Mutations in a minibinder against a Lachnospiraceae nuclease superfamily protein

The target is a PD-(D/E)XK nuclease superfamily protein from Lachnospiraceae, or possibly one domain of it.

Target sequence: MEQEAPTSKSVRFKWREHVTKTVSENGEALEKFCNALKDGNSEVVEQSLNNYLKRTISIRDTLVKKQMKENFYHGILLGILGFQQNWSVSSNKESGDGYSDILIETEDQETGIIIEIKYAETGNLEAVSEEALKQIEDRRYEEQLLEEGVEHILKYGIAFYKKKCKVMAVK

Starting binder sequence: MTVEELLDEVIKAAKKGDKKEVEKYFKKLMEKILEVAEKFDDEELYDLFEDLGGANFALMMSFDAKNQ

All structures and binding outcomes here come from computation, and none has been measured.

The first candidate carries L7→F/E44→R/N56→G/F57→A. Binder L7 lies against target V11, K14 and W15, and E44 grazes target S8 and R12. N56 contacts target W15 and hydrogen-bonds to Y52, while F57 sits among target F33, S48, L49, Y52, I76 and I80. Compared with the starting design, the set is predicted to roughly preserve affinity, and it is not kept. F7 retains the leucine's partners, but G56 and A57 give up much of their contact. New contacts from binder M61 and S62 may compensate.

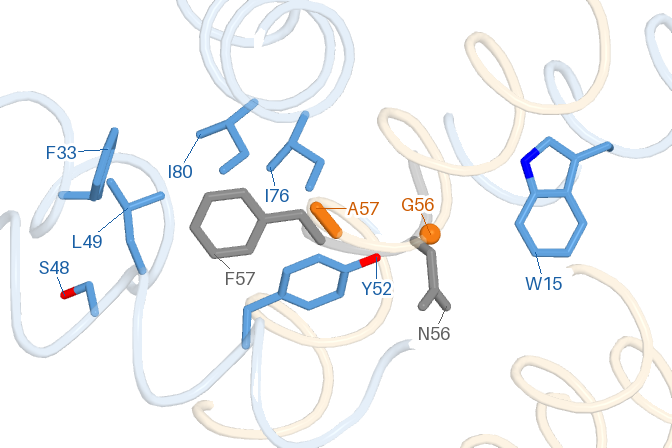
F57→A/N56→G near target W15, F33, Y52 and I80, with old side chains in gray, new ones in orange and target residues in blue. Here and below, any dashes link polar atoms that lie close in one sampled model; a bond that most other predictions lack is treated as absent in the text.

The next candidate is E31→D/E50→K/N56→M. Binder E31 skims target I57, E50 hydrogen-bonds to target N71 and pairs with K93, and N56 contacts target W15 and Y52. With these mutations, the starting design is predicted to be far outperformed, and the candidate becomes the running best. D31 hydrogen-bonds to target S58 and forms a salt bridge with R60, K50 lies along target G75 and L78, and M56 spans target W15, Y52 and T56. Methionine plausibly suits the aromatic surroundings, though no mutation can be credited alone.

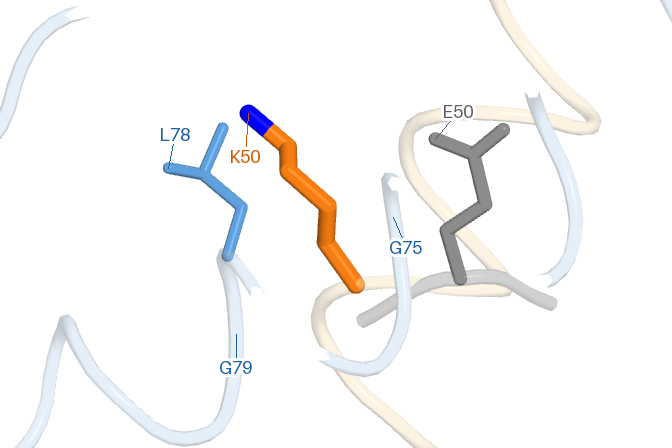
E50→K beside target G75, L78 and G79, with the old binder laid onto the new pose.

In F49→Y/A55→S, each binder residue gains a hydroxyl. F49 rests on target F72, and A55 on target W15, V19 and F83. Modelled binding deteriorates sharply, and the pair is dropped. Both residues keep their partners, and S55 adds a hydrogen bond to target W15, so local contacts do not explain the result. The loss of contacts from binder F26, M30 and F40 may contribute.

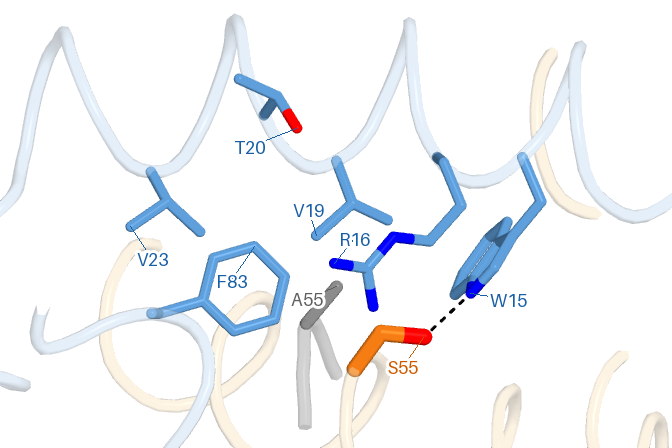
A55→S among target W15, V19 and F83.

The pair L34→K/L48→F replaces two binder leucines, the first touching target L63 and the second target V11 and R12. Compared with the running best, it is predicted to reduce affinity and is set aside. K34 only brushes target I57 and D61, F48 loses target R12, and binder D31 loses its salt bridge. The ring may fit less well than leucine, but the two effects are not separated.

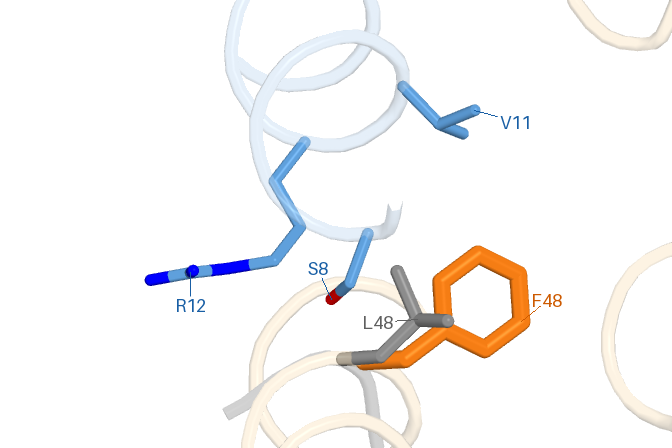
L48→F beside target S8, V11 and R12.

In E44→Y/M60→G, binder E44 starts against target S8 and M60 against target Y52, R55 and T56. If the pair goes ahead, the running best is expected to remain the better binder, so it stays. Y44 meets target R12, but G60 has no persistent contact. Glycine removes a nonpolar side chain and tends to destabilize helices, either of which could be costly.

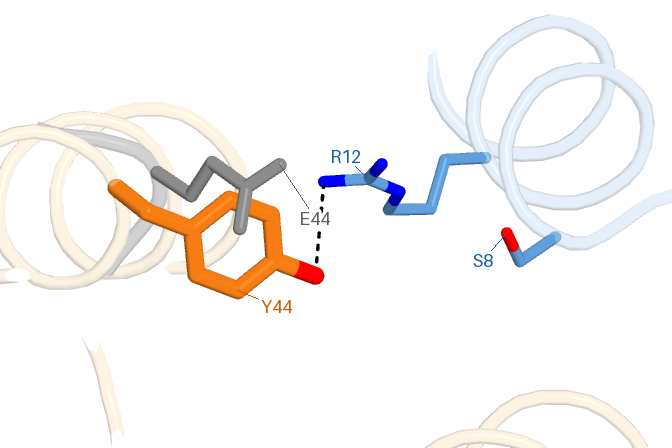
E44→Y near target S8 and R12.

The next candidate is G53→H/A55→S. Binder G53 engages target Y52 through a backbone hydrogen bond, and A55 touches target W15, V19 and F83. Predicted binding improves, and both mutations are carried forward. H53 keeps the backbone bond, adds another hydrogen bond to target Y52, and nestles against that ring and I76. S55 again bonds to target W15. Because serine also appeared in a much weaker candidate, histidine filling the space beside glycine is the likelier source of the gain.

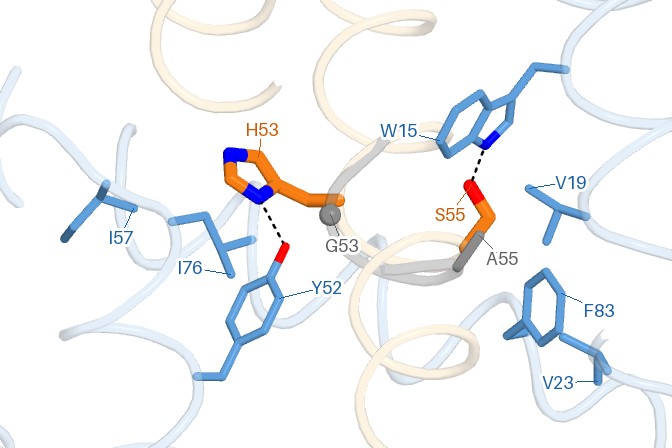
A55→S/G53→H with target W15, Y52, I76 and F83.

The pair M56→G/F57→L shrinks adjacent binder residues. M56 lies against target W15 and Y52, and F57 against target L30, F33, S48, Y52 and I80. Relative to the running best, it is predicted to reduce affinity greatly and is discarded. G56 scarcely reaches either aromatic residue, and L57 touches only target Y52, I76 and I80. Lost nonpolar packing is a likely cause. Small residues were tolerated here in the first candidate, however, so the cost seems to depend on the surrounding design.

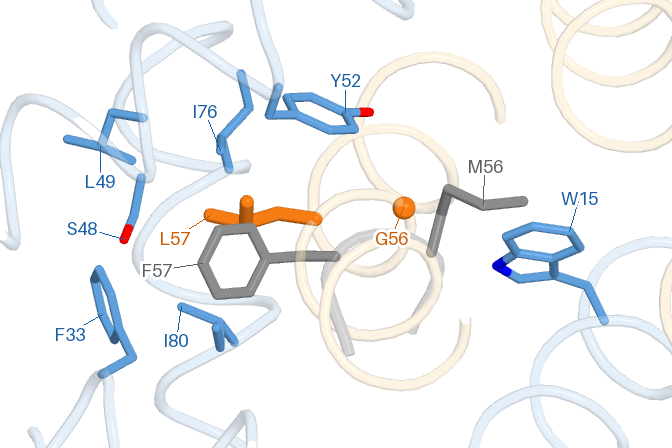
F57→L/M56→G near target W15, F33, Y52 and I80.

In V36→I/E44→D, both binder residues start with marginal contact, V36 with target E4 and E44 with target S8 and R12. With this pair in place, the running best is still predicted to bind better and is retained. I36 reaches target A5 and P6, while D44 hydrogen-bonds to target S8 and pairs with R12. These peripheral gains may be outweighed by the contacts that binder K27, L34 and F49 lose.

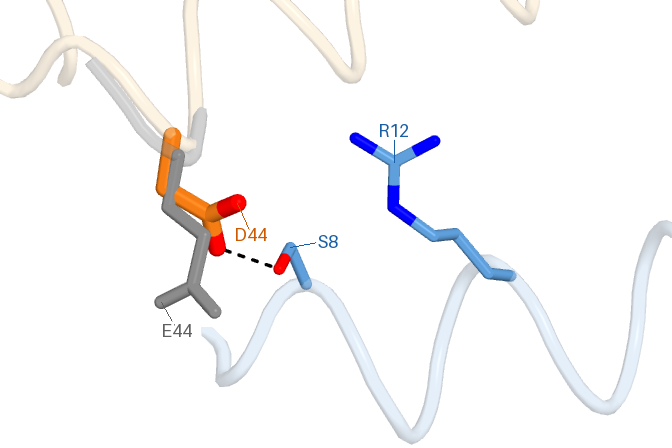
D44 from the E44→D mutation, with target S8 and R12.

The set S55→M/A58→V/M61→V/S62→E alters the binder's third helix. S55 bonds to target W15 and touches F83, A58 meets target V23, M61 covers target A29 and F33, and S62 bonds to the backbone of target N26. Computed binding deteriorates, and the set is dropped. M55 adds target R16, V58 reaches target V19, L30, I80 and F83, and E62 bonds to the backbone of target A29 and L30. However, the bond to target W15 disappears and V61 misses target F33. Two β-branched valines may also weaken the helix.

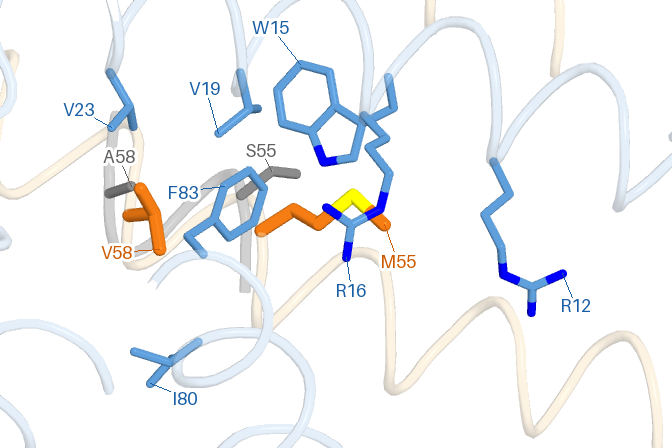
S55→M/A58→V among target W15, R16, V19, I80 and F83.

The next candidate is E4→L/D8→T/L52→A. Binder E4 hydrogen-bonds to target S10, D8 forms a salt bridge with target K14, and L52 leans on target W15. Compared with the running best, it is predicted to lower affinity and is not adopted. L4 only grazes target V11, T8 has no lasting contact, and A52 meets target W15 with a smaller side chain. Losing both polar links from the first helix plausibly adds to the cost of thinner packing.

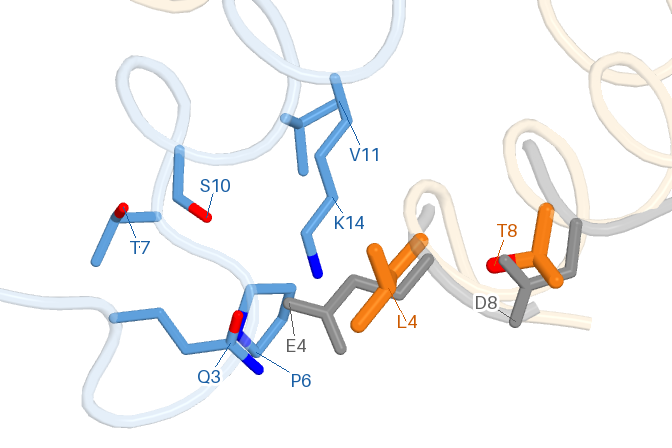
E4→L/D8→T opposite target S10, V11 and K14.

In A14→T/F26→Y/F57→L, binder A14 starts against target H18, F26 against target T56, and F57 among target L30, F33, S48, Y52 and I80. If these mutations go ahead, the running best is predicted to be by far the better binder, and it stays. T14 gains a hydrogen bond to target H18 and Y26 reaches target W15, but the binder shifts position. L57 touches target Y52, T56 and I80 and again misses F33, suggesting that leucine fills this pocket poorly.

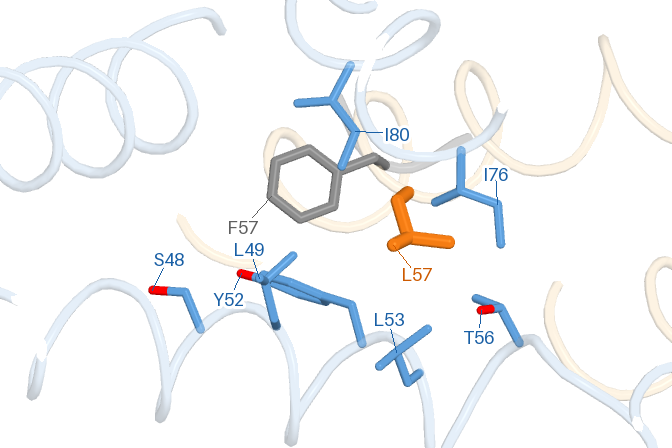
F57→L near target Y52, T56 and I80.

The pair L34→K/A58→N introduces polar side chains where binder L34 touches target F72 and A58 touches target V23. Modelled binding improves, giving a new running best. K34 stays against target F72 and forms a salt bridge with D61, while N58 contacts target V23 and F83. Lysine offers both a nonpolar stem and a charged tip, which may suit this spot. It made no such bridge in the earlier candidate with L48→F, so any benefit appears conditional.

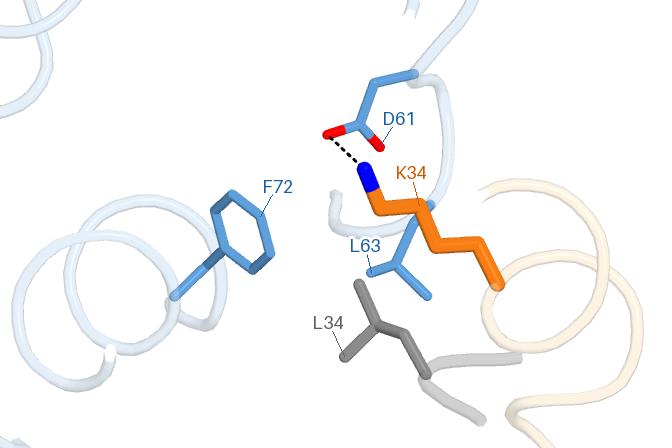
L34→K beside target D61, L63 and F72.

The set V3→I/K27→R/F49→Y/S62→Y spans all three binder helices. V3 skims target P6 and V11, and K27 touches target T56 and S58 near the like charge of K163. F49 rests on target F72, and S62 grazes target N26 and A29. Against the running best, the set is predicted to enhance affinity, and all of it is carried forward. The binder shifts, with I3 settling on target V11 and Y62 on target N26. R27 bonds to the backbone of target R55 and touches T56 and I57, while Y49 bonds to the backbone of target F72 and adds I76. Y49 lacked that bond in its earlier, much weaker candidate, so its hydroxyl may help only when suitably placed.

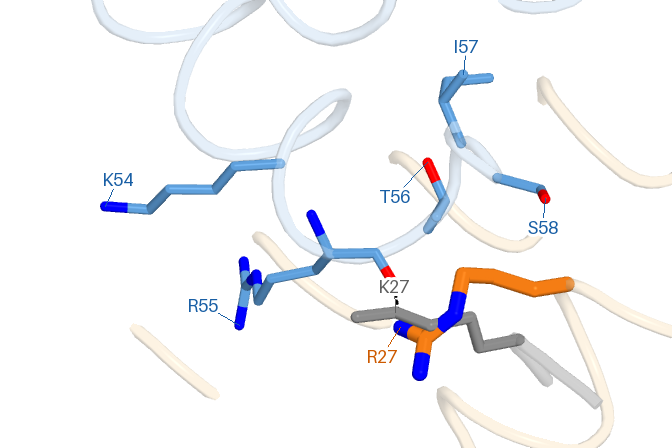
K27→R along target R55, T56, I57 and S58.

In K15→E/L48→F, binder K15 has no stable target contact, while L48 fits against target S8, V11 and R12. With this pair, the running best is expected to remain the stronger binder and is kept. E15 just reaches target H18, F48 retains only target R12, and binder I3 and E4 lose contacts nearby. Both candidates with F48 narrow the contacts at this position, suggesting that leucine's shape fits better.

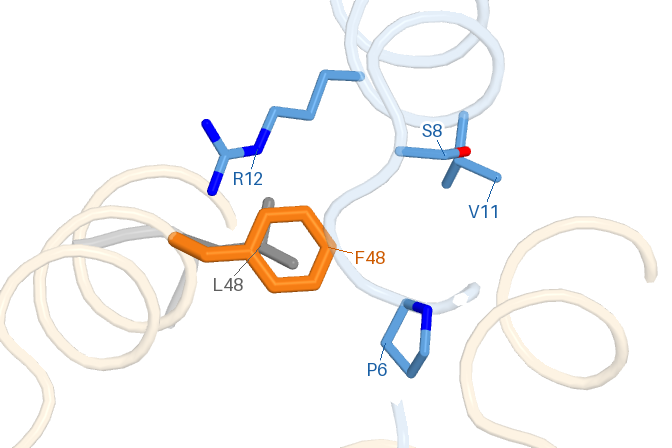
L48→F near target S8, V11 and R12.

The next candidate is E35→R/E38→P/E44→D/F57→L. Binder E35 makes no steady contact, E38 skims target L63, V64, K65 and M68, and E44 skims target A5, S8 and R12. F57 contacts target F33, S48, Y52 and I80. Predicted binding deteriorates sharply, and the set is discarded. R35 and P38 hold no contact, D44 only grazes target S8, and L57 loses target F33 and S48. Proline may disturb the second helix, but every candidate with L57 so far shows a large predicted loss, which again implicates that mutation.

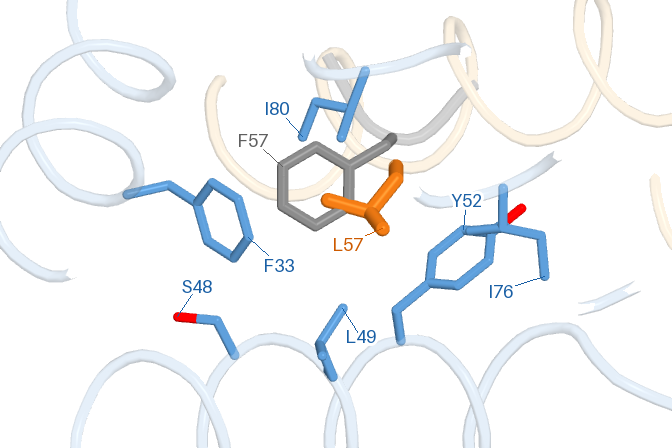
F57→L among target F33, S48, Y52 and I80.

In A14→S/D47→L/M61→L, binder A14 lightly touches target H18, D47 lightly touches target R12, and M61 lies against target A29 and F33. Compared with the running best, the set is predicted to reduce affinity and is dropped. S14 hydrogen-bonds to target H18, L47 remains marginal, and L61 keeps only target A29. Like valine before it, leucine misses target F33, so methionine's reach probably matters.

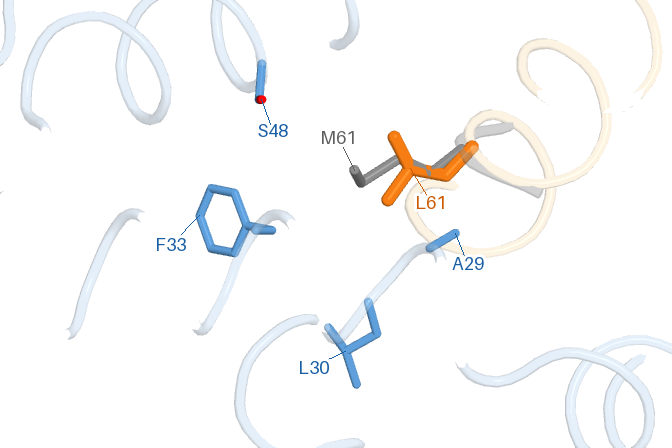
M61→L beside target A29, L30 and F33.

The pair E23→W/E35→R removes two binder acids. E23 lies against target R55, and E35 has no persistent contact. If it goes ahead, the running best is predicted to be much the better binder, so it stands. W23 spreads over target Y52, R55 and T56, and R35 remains unengaged. Losing an acid beside the target arginine may be costly, but R35 appears in both of its candidates alongside a large predicted loss, so the cause is unresolved.

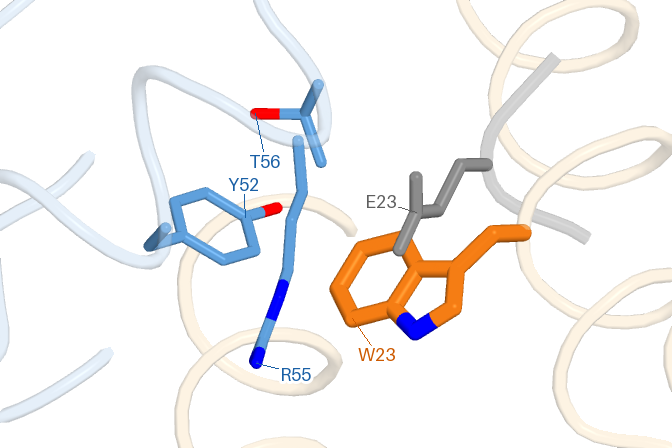
E23→W against target Y52, R55 and T56.

The best design overall carries V3→I/K27→R/E31→D/L34→K/F49→Y/E50→K/G53→H/A55→S/N56→M/A58→N/S62→Y. It is predicted to bind far better than the starting design, and its interface is modelled with confidence.

Final binder sequence: MTIEELLDEVIKAAKKGDKKEVEKYFRKLMDKIKEVAEKFDDEELYDLYKDLHGSMFNLMMYFDAKNQ

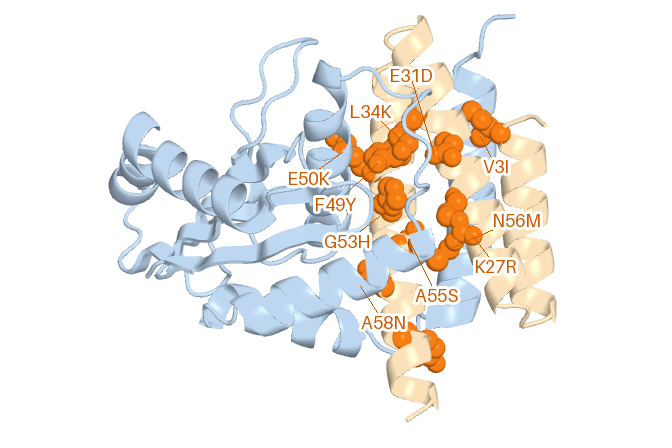
The final complex, with the target in pale blue, the binder in pale orange and side chains that differ from the start as orange spheres.

The predictions favor a binder whose third helix covers target W15, Y52 and their neighbors with nonpolar side chains. That means phenylalanine at binder position 57 and methionine at 61 to reach target F33, methionines at 56 and 60 against target Y52, and leucines at 48 and 52 against target V11 and W15, respectively. Well-placed polar groups accompany this core: binder H53 bonds to target Y52, S55 to target W15, and R27 and Y49 to the target backbone. Binder K34 and K50 lie against target F72 and L78, respectively, and acids at binder positions 4, 8, 23, 51 and 64 face target S10, K14, R12, R16 and R55.

The predictions disfavor candidates with leucine at binder position 57, phenylalanine at 48, glycine at 60, arginine at 35 or shorter branched residues at 61, and extra peripheral contacts do not by themselves raise predicted affinity. Because every mutation was tested in combination, these preferences are inferences, and those at binder positions 34, 49 and 55 in particular may depend on the rest of the design.